# Nanobody mutations at the surface of a tail assembly chaperone

An aspartate stood out at the binding site on the tail assembly chaperone from a Gammaproteobacteria bacterium, placing a negative charge beside a largely hydrophobic helical surface. The binder was a 117-residue nanobody (VHH).

Target sequence: MTKEEIPIIRIEVPAEFGDAYDGAEGRQWVERRQRISGKLLVELKGLDAKITDEDAFKIISKNLAEVILDWNLEGDKGALPKPRGNPKAFQALFDSDYRLMDWVASLPFFSMARLLEQIQEKN

Starting nanobody: QVQLQESGGGLVEAGGSLRLSCLGSGLFFNLYSMGWFRQAPGKEREFVASISRDGGTTNYADSVKGRFTISRDNAKNTVYLQMSSLKPEDTAVYYCAGEGPFKTIVWGQGTQVTVSS

Structure prediction before any mutation:
Amino acid sequence: MTKEEIPIIRIEVPAEFGDAYDGAEGRQWVERRQRISGKLLVELKGLDAKITDEDAFKIISKNLAEVILDWNLEGDKGALPKPRGNPKAFQALFDSDYRLMDWVASLPFFSMARLLEQIQEKN
Amino acid sequence: QVQLQESGGGLVEAGGSLRLSCLGSGLFFNLYSMGWFRQAPGKEREFVASISRDGGTTNYADSVKGRFTISRDNAKNTVYLQMSSLKPEDTAVYYCAGEGPFKTIVWGQGTQVTVSS
Repeated sequence: MTKEEIPIIRIEVPAEFGDAYDGAEGRQWVERRQRISGKLLVELKGLDAKITDEDAFKIISKNLAEVILDWNLEGDKGALPKPRGNPKAFQALFDSDYRLMDWVASLPFFSMARLLEQIQEKN
Repeated sequence: QVQLQESGGGLVEAGGSLRLSCLGSGLFFNLYSMGWFRQAPGKEREFVASISRDGGTTNYADSVKGRFTISRDNAKNTVYLQMSSLKPEDTAVYYCAGEGPFKTIVWGQGTQVTVSS
């Protein structure tokens, strides 16, 4: 299956994170699938309150790897590994910038209407 | 990122009761420990109550013990603060806050509670 058949949306790191995410080629961004399966959202919403942070992180990262398809995020040692199909990329993001990881983990839950509204406000 | 929205504030007579709600949007609510804080005019924000992720552990400031009860309903992504035997000194803006598995702390915008004598 090619990326040309999967609709995506590119979301820039929010302005409230400050200027540290501006680079020579523009502001850092993440690309997410436009459509998020209900099954994935139910799994993420239904995480047991007694799960360890470590096990929650593994489940979250596995699900994120299926819906976060690309990014140009930077860590302390340069470009972070690409996210598609790669749960370890989210570990690398967390190790570099836990606040940014928290934001990335929230992206599957934003509606397309909300995301499109934010893009239009920047233009 | 979880976003928090408080409701239920208002004007109430001393000795009265009020229930605050805090709705968490975003989808790891079950993994957030939650709390209520308050800030009276000219004073620092102070802790009121906290509740663990599963609701099994609660903590209260001494000033509200026996009068306030924190609870949560994870199916509704909501935390409650039931306030009873209200006193004028309980007058403040009440803030909901949460800490998730990624160690970030999120705050609501606050709701005004005014207790008249």

All structures and binding changes came from computation on predicted interfaces, and none was measured. Residues were numbered sequentially along each chain, not by an antibody scheme.

1. P101->I replaced a CDR3 proline that only grazed target D53. In short, binding was predicted to improve, and the variant became the working design. I101 packed against target D53 and A56, while binder L27 gained contact with target S106. The branched side chain probably covered helical surface beyond the reach of proline's compact ring.

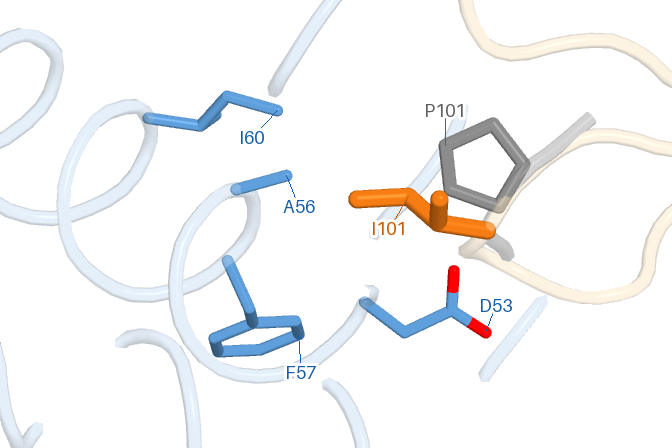
P101->I beside target D53, A56, F57 and I60, with the old side chain gray, the new one orange and target residues blue. Here and below, any dashes link polar atoms that lie close in one sampled model; some don't hold up in repeat predictions, and the text doesn't count them.

2. L27->F/D54->M changed a CDR1 leucine resting on target S106 and F109 and a CDR2 aspartate lying against target K50. For predicted binding, the pair was very harmful and was discarded. No reliable bound arrangement emerged. Crowding by the new ring or loss of negative charge near the lysine could have contributed.

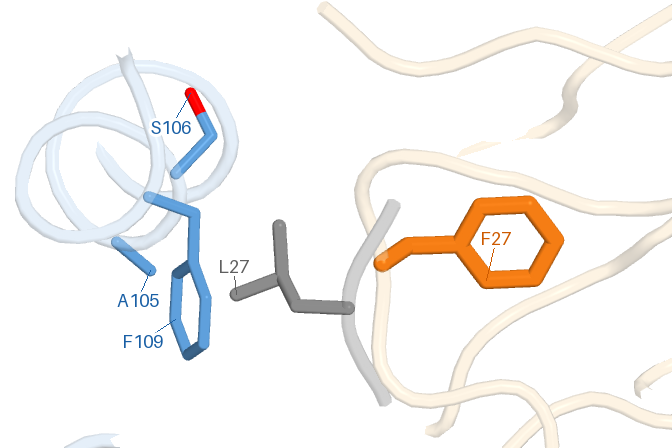
L27->F, overlaid on the earlier pose, with target A105, S106 and F109.

3. Y32->K put a positive charge in place of a CDR1 tyrosine that brushed target D102. Predicted affinity fell steeply, so Y32 stayed. The variant could not be placed with confidence. So marginal a contact did not explain the loss, although the ring may have supported the binder's own loops.

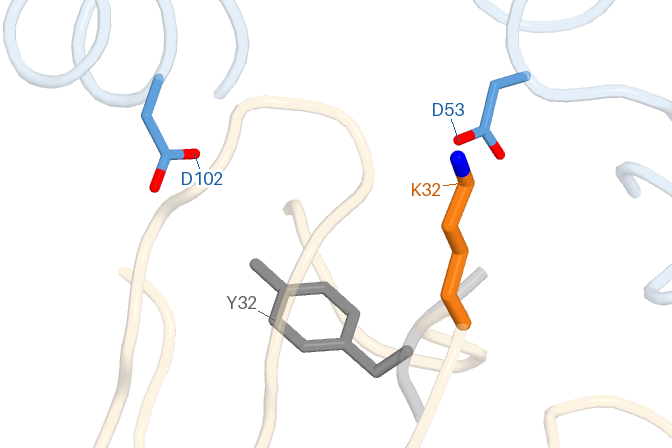
Y32->K, overlaid on the earlier pose, with target D53 and D102.

4. G26->D/F28->L altered CDR1, where G26 had no stable partner and F28 touched target L44, L47, I60, A105 and F109. In a word, the prediction was better, and both mutations entered the working design. D26 packed against target F109 and formed a salt bridge with target R114. L28 kept target L44, I60 and F109 and exchanged L47 and A105 for K45, while binder L27 lost its contacts. The new charge pair plausibly helped, but neither mutation was tested alone.

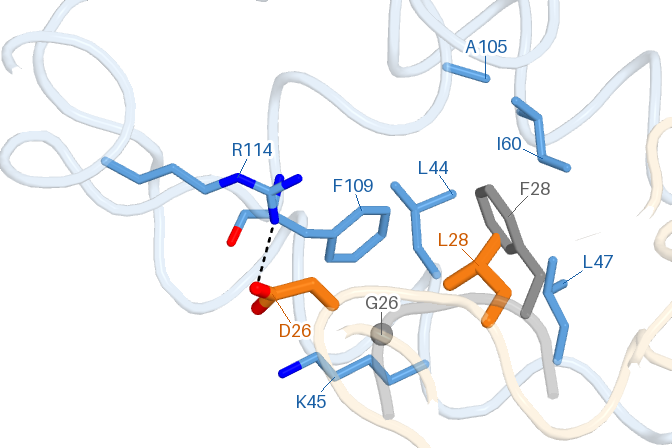
G26->D/F28->L with target L44, K45, I60, F109 and R114.

5. R53->T/K103->Y removed two positive charges. Binder R53, in CDR2, had formed a salt bridge with target D53 and a hydrogen bond to the backbone of target I51; K103, in CDR3, had leaned on target Y98. The pair rendered the binder far less potent in the prediction and was dropped. Its binding geometry was uncertain, perhaps because threonine was too short to replace arginine's bonds.

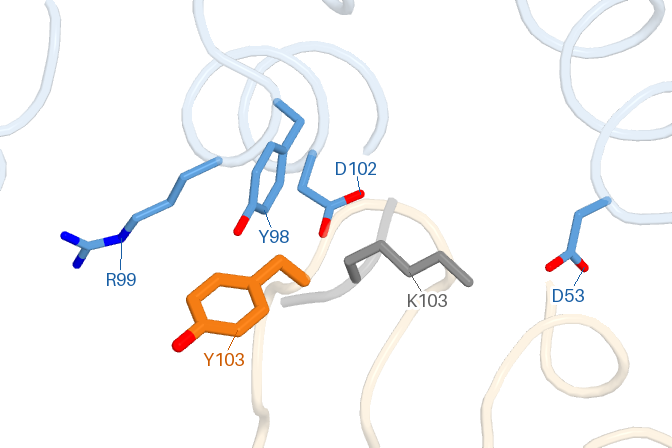
K103->Y with target D53, Y98, R99 and D102.

6. D26->Q/L31->F changed the CDR1 aspartate that met target F109 and R114, along with a leucine contacting target L47. The short verdict was much weaker expected binding, and the working design stood. No convincing complex was found. Neutral glutamine could not form the salt bridge, and phenylalanine may have been too bulky.

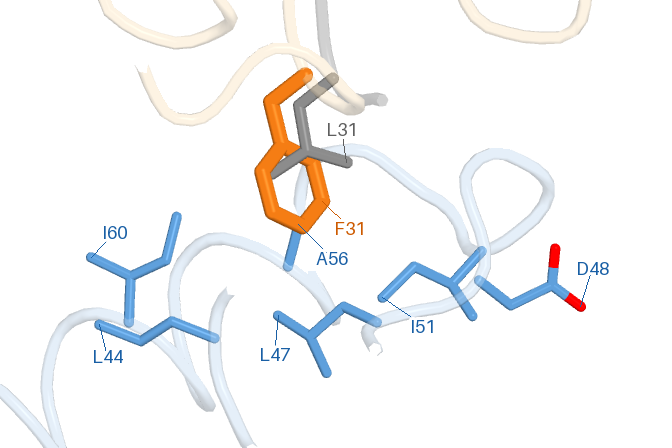
L31->F with target L44, L47, I51 and I60.

7. D54->T/K103->M neutralized the binder residues lying against target K50 and Y98, respectively. For modelled binding, this was highly detrimental, and neither mutation was kept. The new contacts could not be established. Charge complementarity may have suffered, since binder D54 lay near a lysine and K103 near target aspartates.

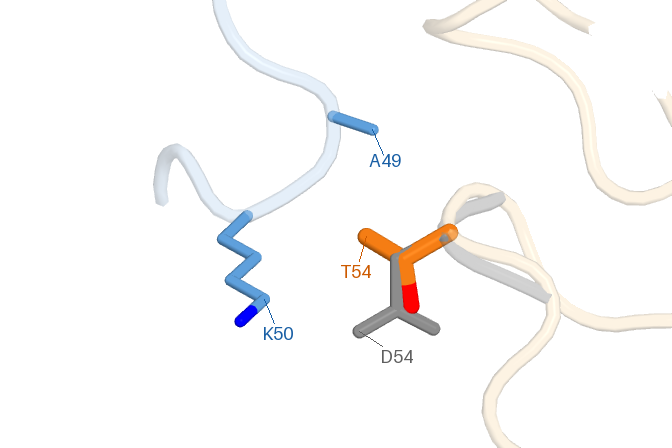
D54->T, overlaid on the earlier pose, with target A49 and K50.

8. D54->Y/K103->F placed aromatic rings at the same positions, next to target K50 and Y98. Predicted affinity dropped sharply, leaving the working design unchanged. The binder again lacked a dependable placement, suggesting that larger packing surfaces did not compensate for removing one or both charges.

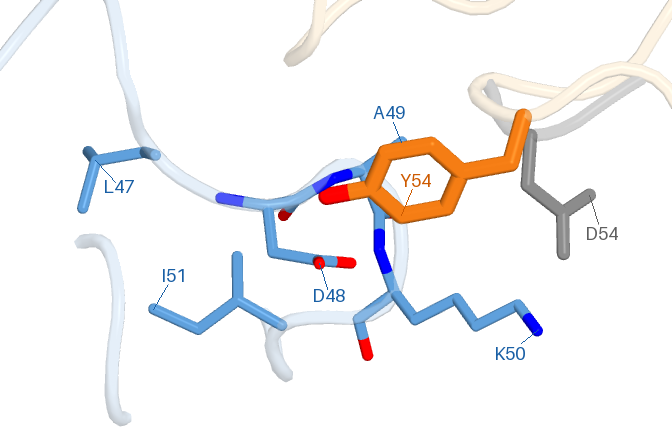
D54->Y, overlaid on the earlier pose, with target D48, A49, K50 and I51.

9. F102->Y/T104->V altered CDR3. F102 had sat among target F57, I60, F94, M101, D102 and A105; T104 had touched target Y98, R99 and D102, hydrogen bonding to the last. Summed up in a word, predicted binding was better, and both mutations were carried forward. Y102 kept the ring's partners except target I60, V104 preserved the packing without the hydrogen bond, and binder K103 lost contact with target Y98. That bond thus appeared dispensable, although the contacts did not explain the gain.

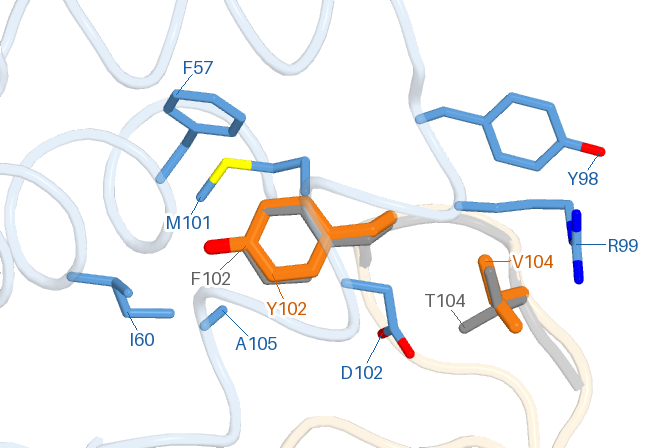
F102->Y/T104->V with target F57, Y98, R99, M101, D102 and A105.

10. R53->N/Y102->S shortened both the arginine bonded to target I51 and D53 and the tyrosine lodged among target F57, F94, M101, D102 and A105. These mutations made the binder much less potent by computation and were rejected. No trustworthy pose remained. Serine probably left the pocket largely empty, while asparagine lacked arginine's charge and reach.

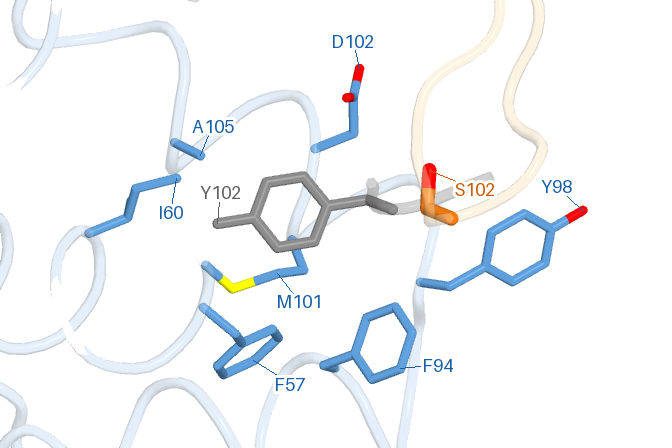
Y102->S, overlaid on the earlier pose, with target F57, F94, M101 and A105.

11. L28->K/V104->M replaced the leucine against target L44, K45, I60 and F109 and the valine against target Y98, R99 and D102. In brief, far worse binding was predicted, and the pair was set aside. The interface was unresolved. Lysine would probably be costly among hydrophobic residues and beside target K45, though the longer methionine might also have fitted poorly.

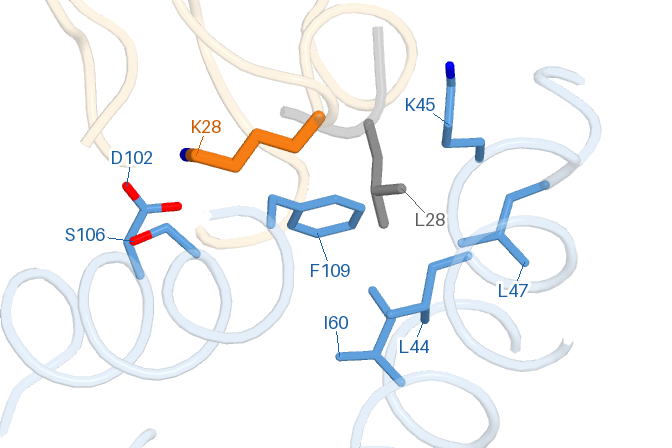
L28->K with target L44, K45, I60 and F109.

12. D54->G/Y102->F removed the side chain touching target K50 and the hydroxyl of the ring seated by target F57, F94 and M101. For computed binding, the pair was harmful and was not adopted. G54 only skimmed target A49, and F102 regained target I60. Binder L28, N30 and I101 lost contact with target K45, A49 and F57, respectively, suggesting a shift across the interface that either mutation could have caused.

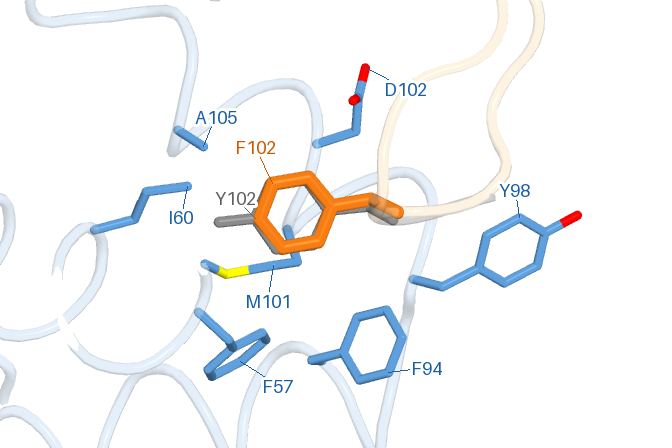
Y102->F with target F57, I60, F94 and M101.

13. R53->K exchanged the arginine bonded to target D53 and the I51 backbone for another positive residue. Predicted affinity went down greatly, and arginine was retained. The complex could not be modelled confidently. This single mutation suggested that charge alone was insufficient: arginine's longer side chain and flat guanidinium group could probably engage both partners in a way lysine could not.

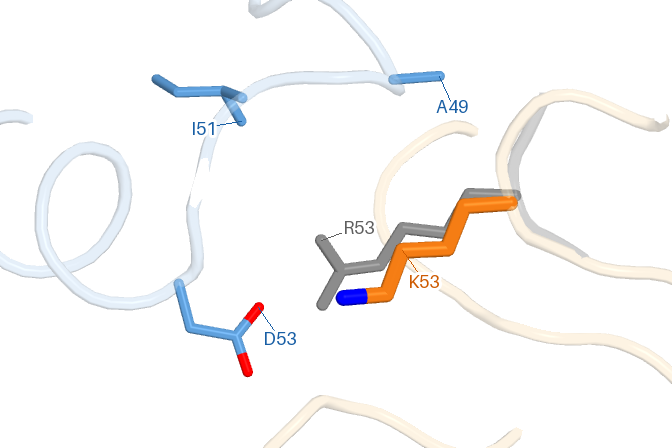
R53->K, overlaid on the earlier pose, with target A49, I51 and D53.

14. L31->A/Y32->I trimmed the CDR1 leucine on target L47 and replaced the tyrosine lightly touching target D102. Put simply, the prediction was much worse, and both original residues stayed. No clear binding mode emerged. Alanine may have left a gap, and the result also fitted the supporting role inferred for binder Y32 in trial 3.

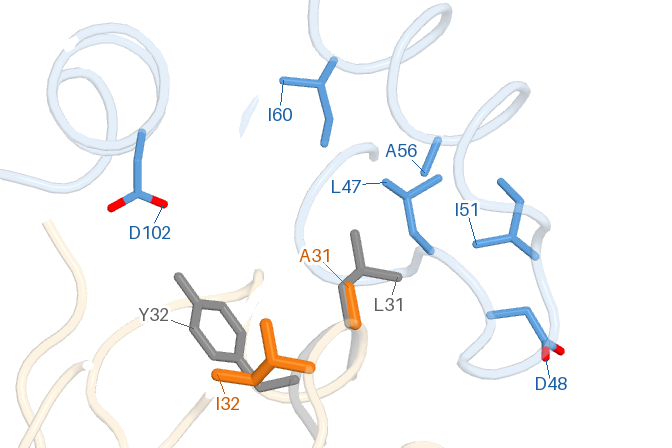
L31->A/Y32->I, overlaid on the earlier pose, with target L47, I51, I60 and D102.

15. N30->G/Y102->F changed a CDR1 asparagine that touched target A49 and hydrogen bonded to the backbone of target L47, together with the tyrosine beside target F57, F94 and M101. The pair left the binder's predicted potency far lower and was discarded. G30 scarcely reached target A49, F102 regained target I60, and binder Q1 and L31 lost target R114 and L47, respectively. Trial 12 shared Y102->F but suffered less, so losing the asparagine's hydrogen bond may have mattered.

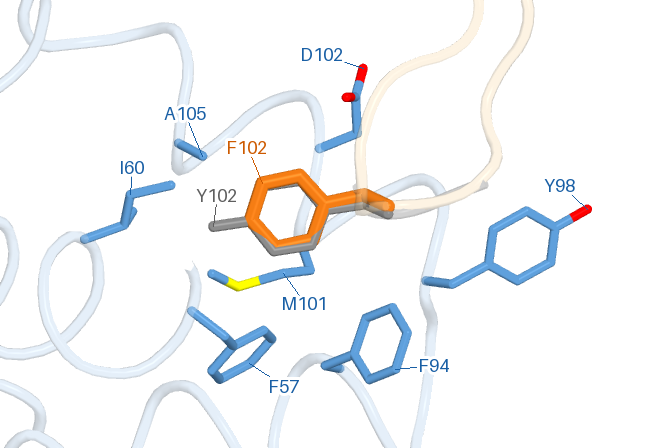
Y102->F with target F57, I60, F94, M101 and A105.

16. L28->F/R53->Q restored phenylalanine where leucine met target L44, K45, I60 and F109, and neutralized the arginine bonded to target I51 and D53. In short, much poorer binding was expected, and the working design was retained. The variant had no credible placement. Because earlier designs had accommodated F28, loss of arginine was the likelier cause, although it was not isolated here.

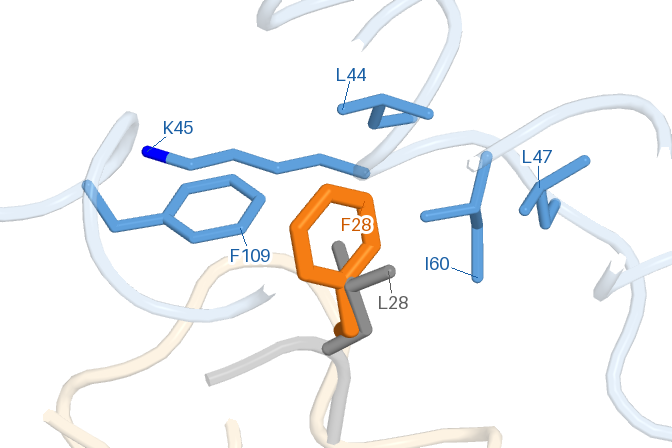
L28->F, overlaid on the earlier pose, with target L44, K45, L47, I60 and F109.

The best design came from trial 9 and carried G26->D/F28->L/P101->I/F102->Y/T104->V. It was predicted to bind far better than the starting nanobody, with a confidently modelled interface.

Final sequence: QVQLQESGGGLVEAGGSLRLSCLGSDLLFNLYSMGWFRQAPGKEREFVASISRDGGTTNYADSVKGRFTISRDNAKNTVYLQMSSLKPEDTAVYYCAGEGIYKVIVWGQGTQVTVSS

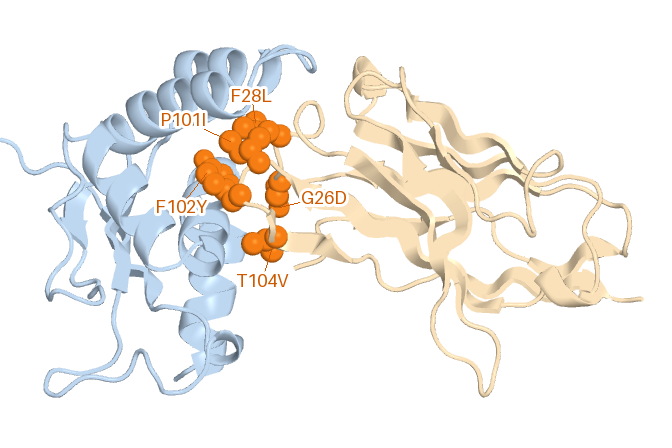
The final complex, with the target pale blue, the binder pale orange and side chains differing from the start as orange spheres.

Overall, the predictions favored hydrophobic packing bordered by specific polar contacts. In CDR3, this meant an aromatic ring at 102 among target F57, F94 and M101, with Y102 and V104 favored as a pair, and isoleucine at 101 against target D53, A56 and F57. In CDR1, leucines at 28 and 31 covered target L44, L47, I60 and F109. Among polar residues, the clearest preference was for binder R53, bonded to target D53 and the I51 backbone. Support came only from paired mutations for binder D26 opposite target R114, N30 at the target L47 backbone, D54 beside target K50, and K103, which formed a salt bridge with target D53 in the final model. The predictions disfavored replacing binder R53, even with lysine, or Y32, despite its minimal contact. Less directly, they argued against resizing L31, putting charge at 28, or removing the ring at 102 or the surrounding polar side chains.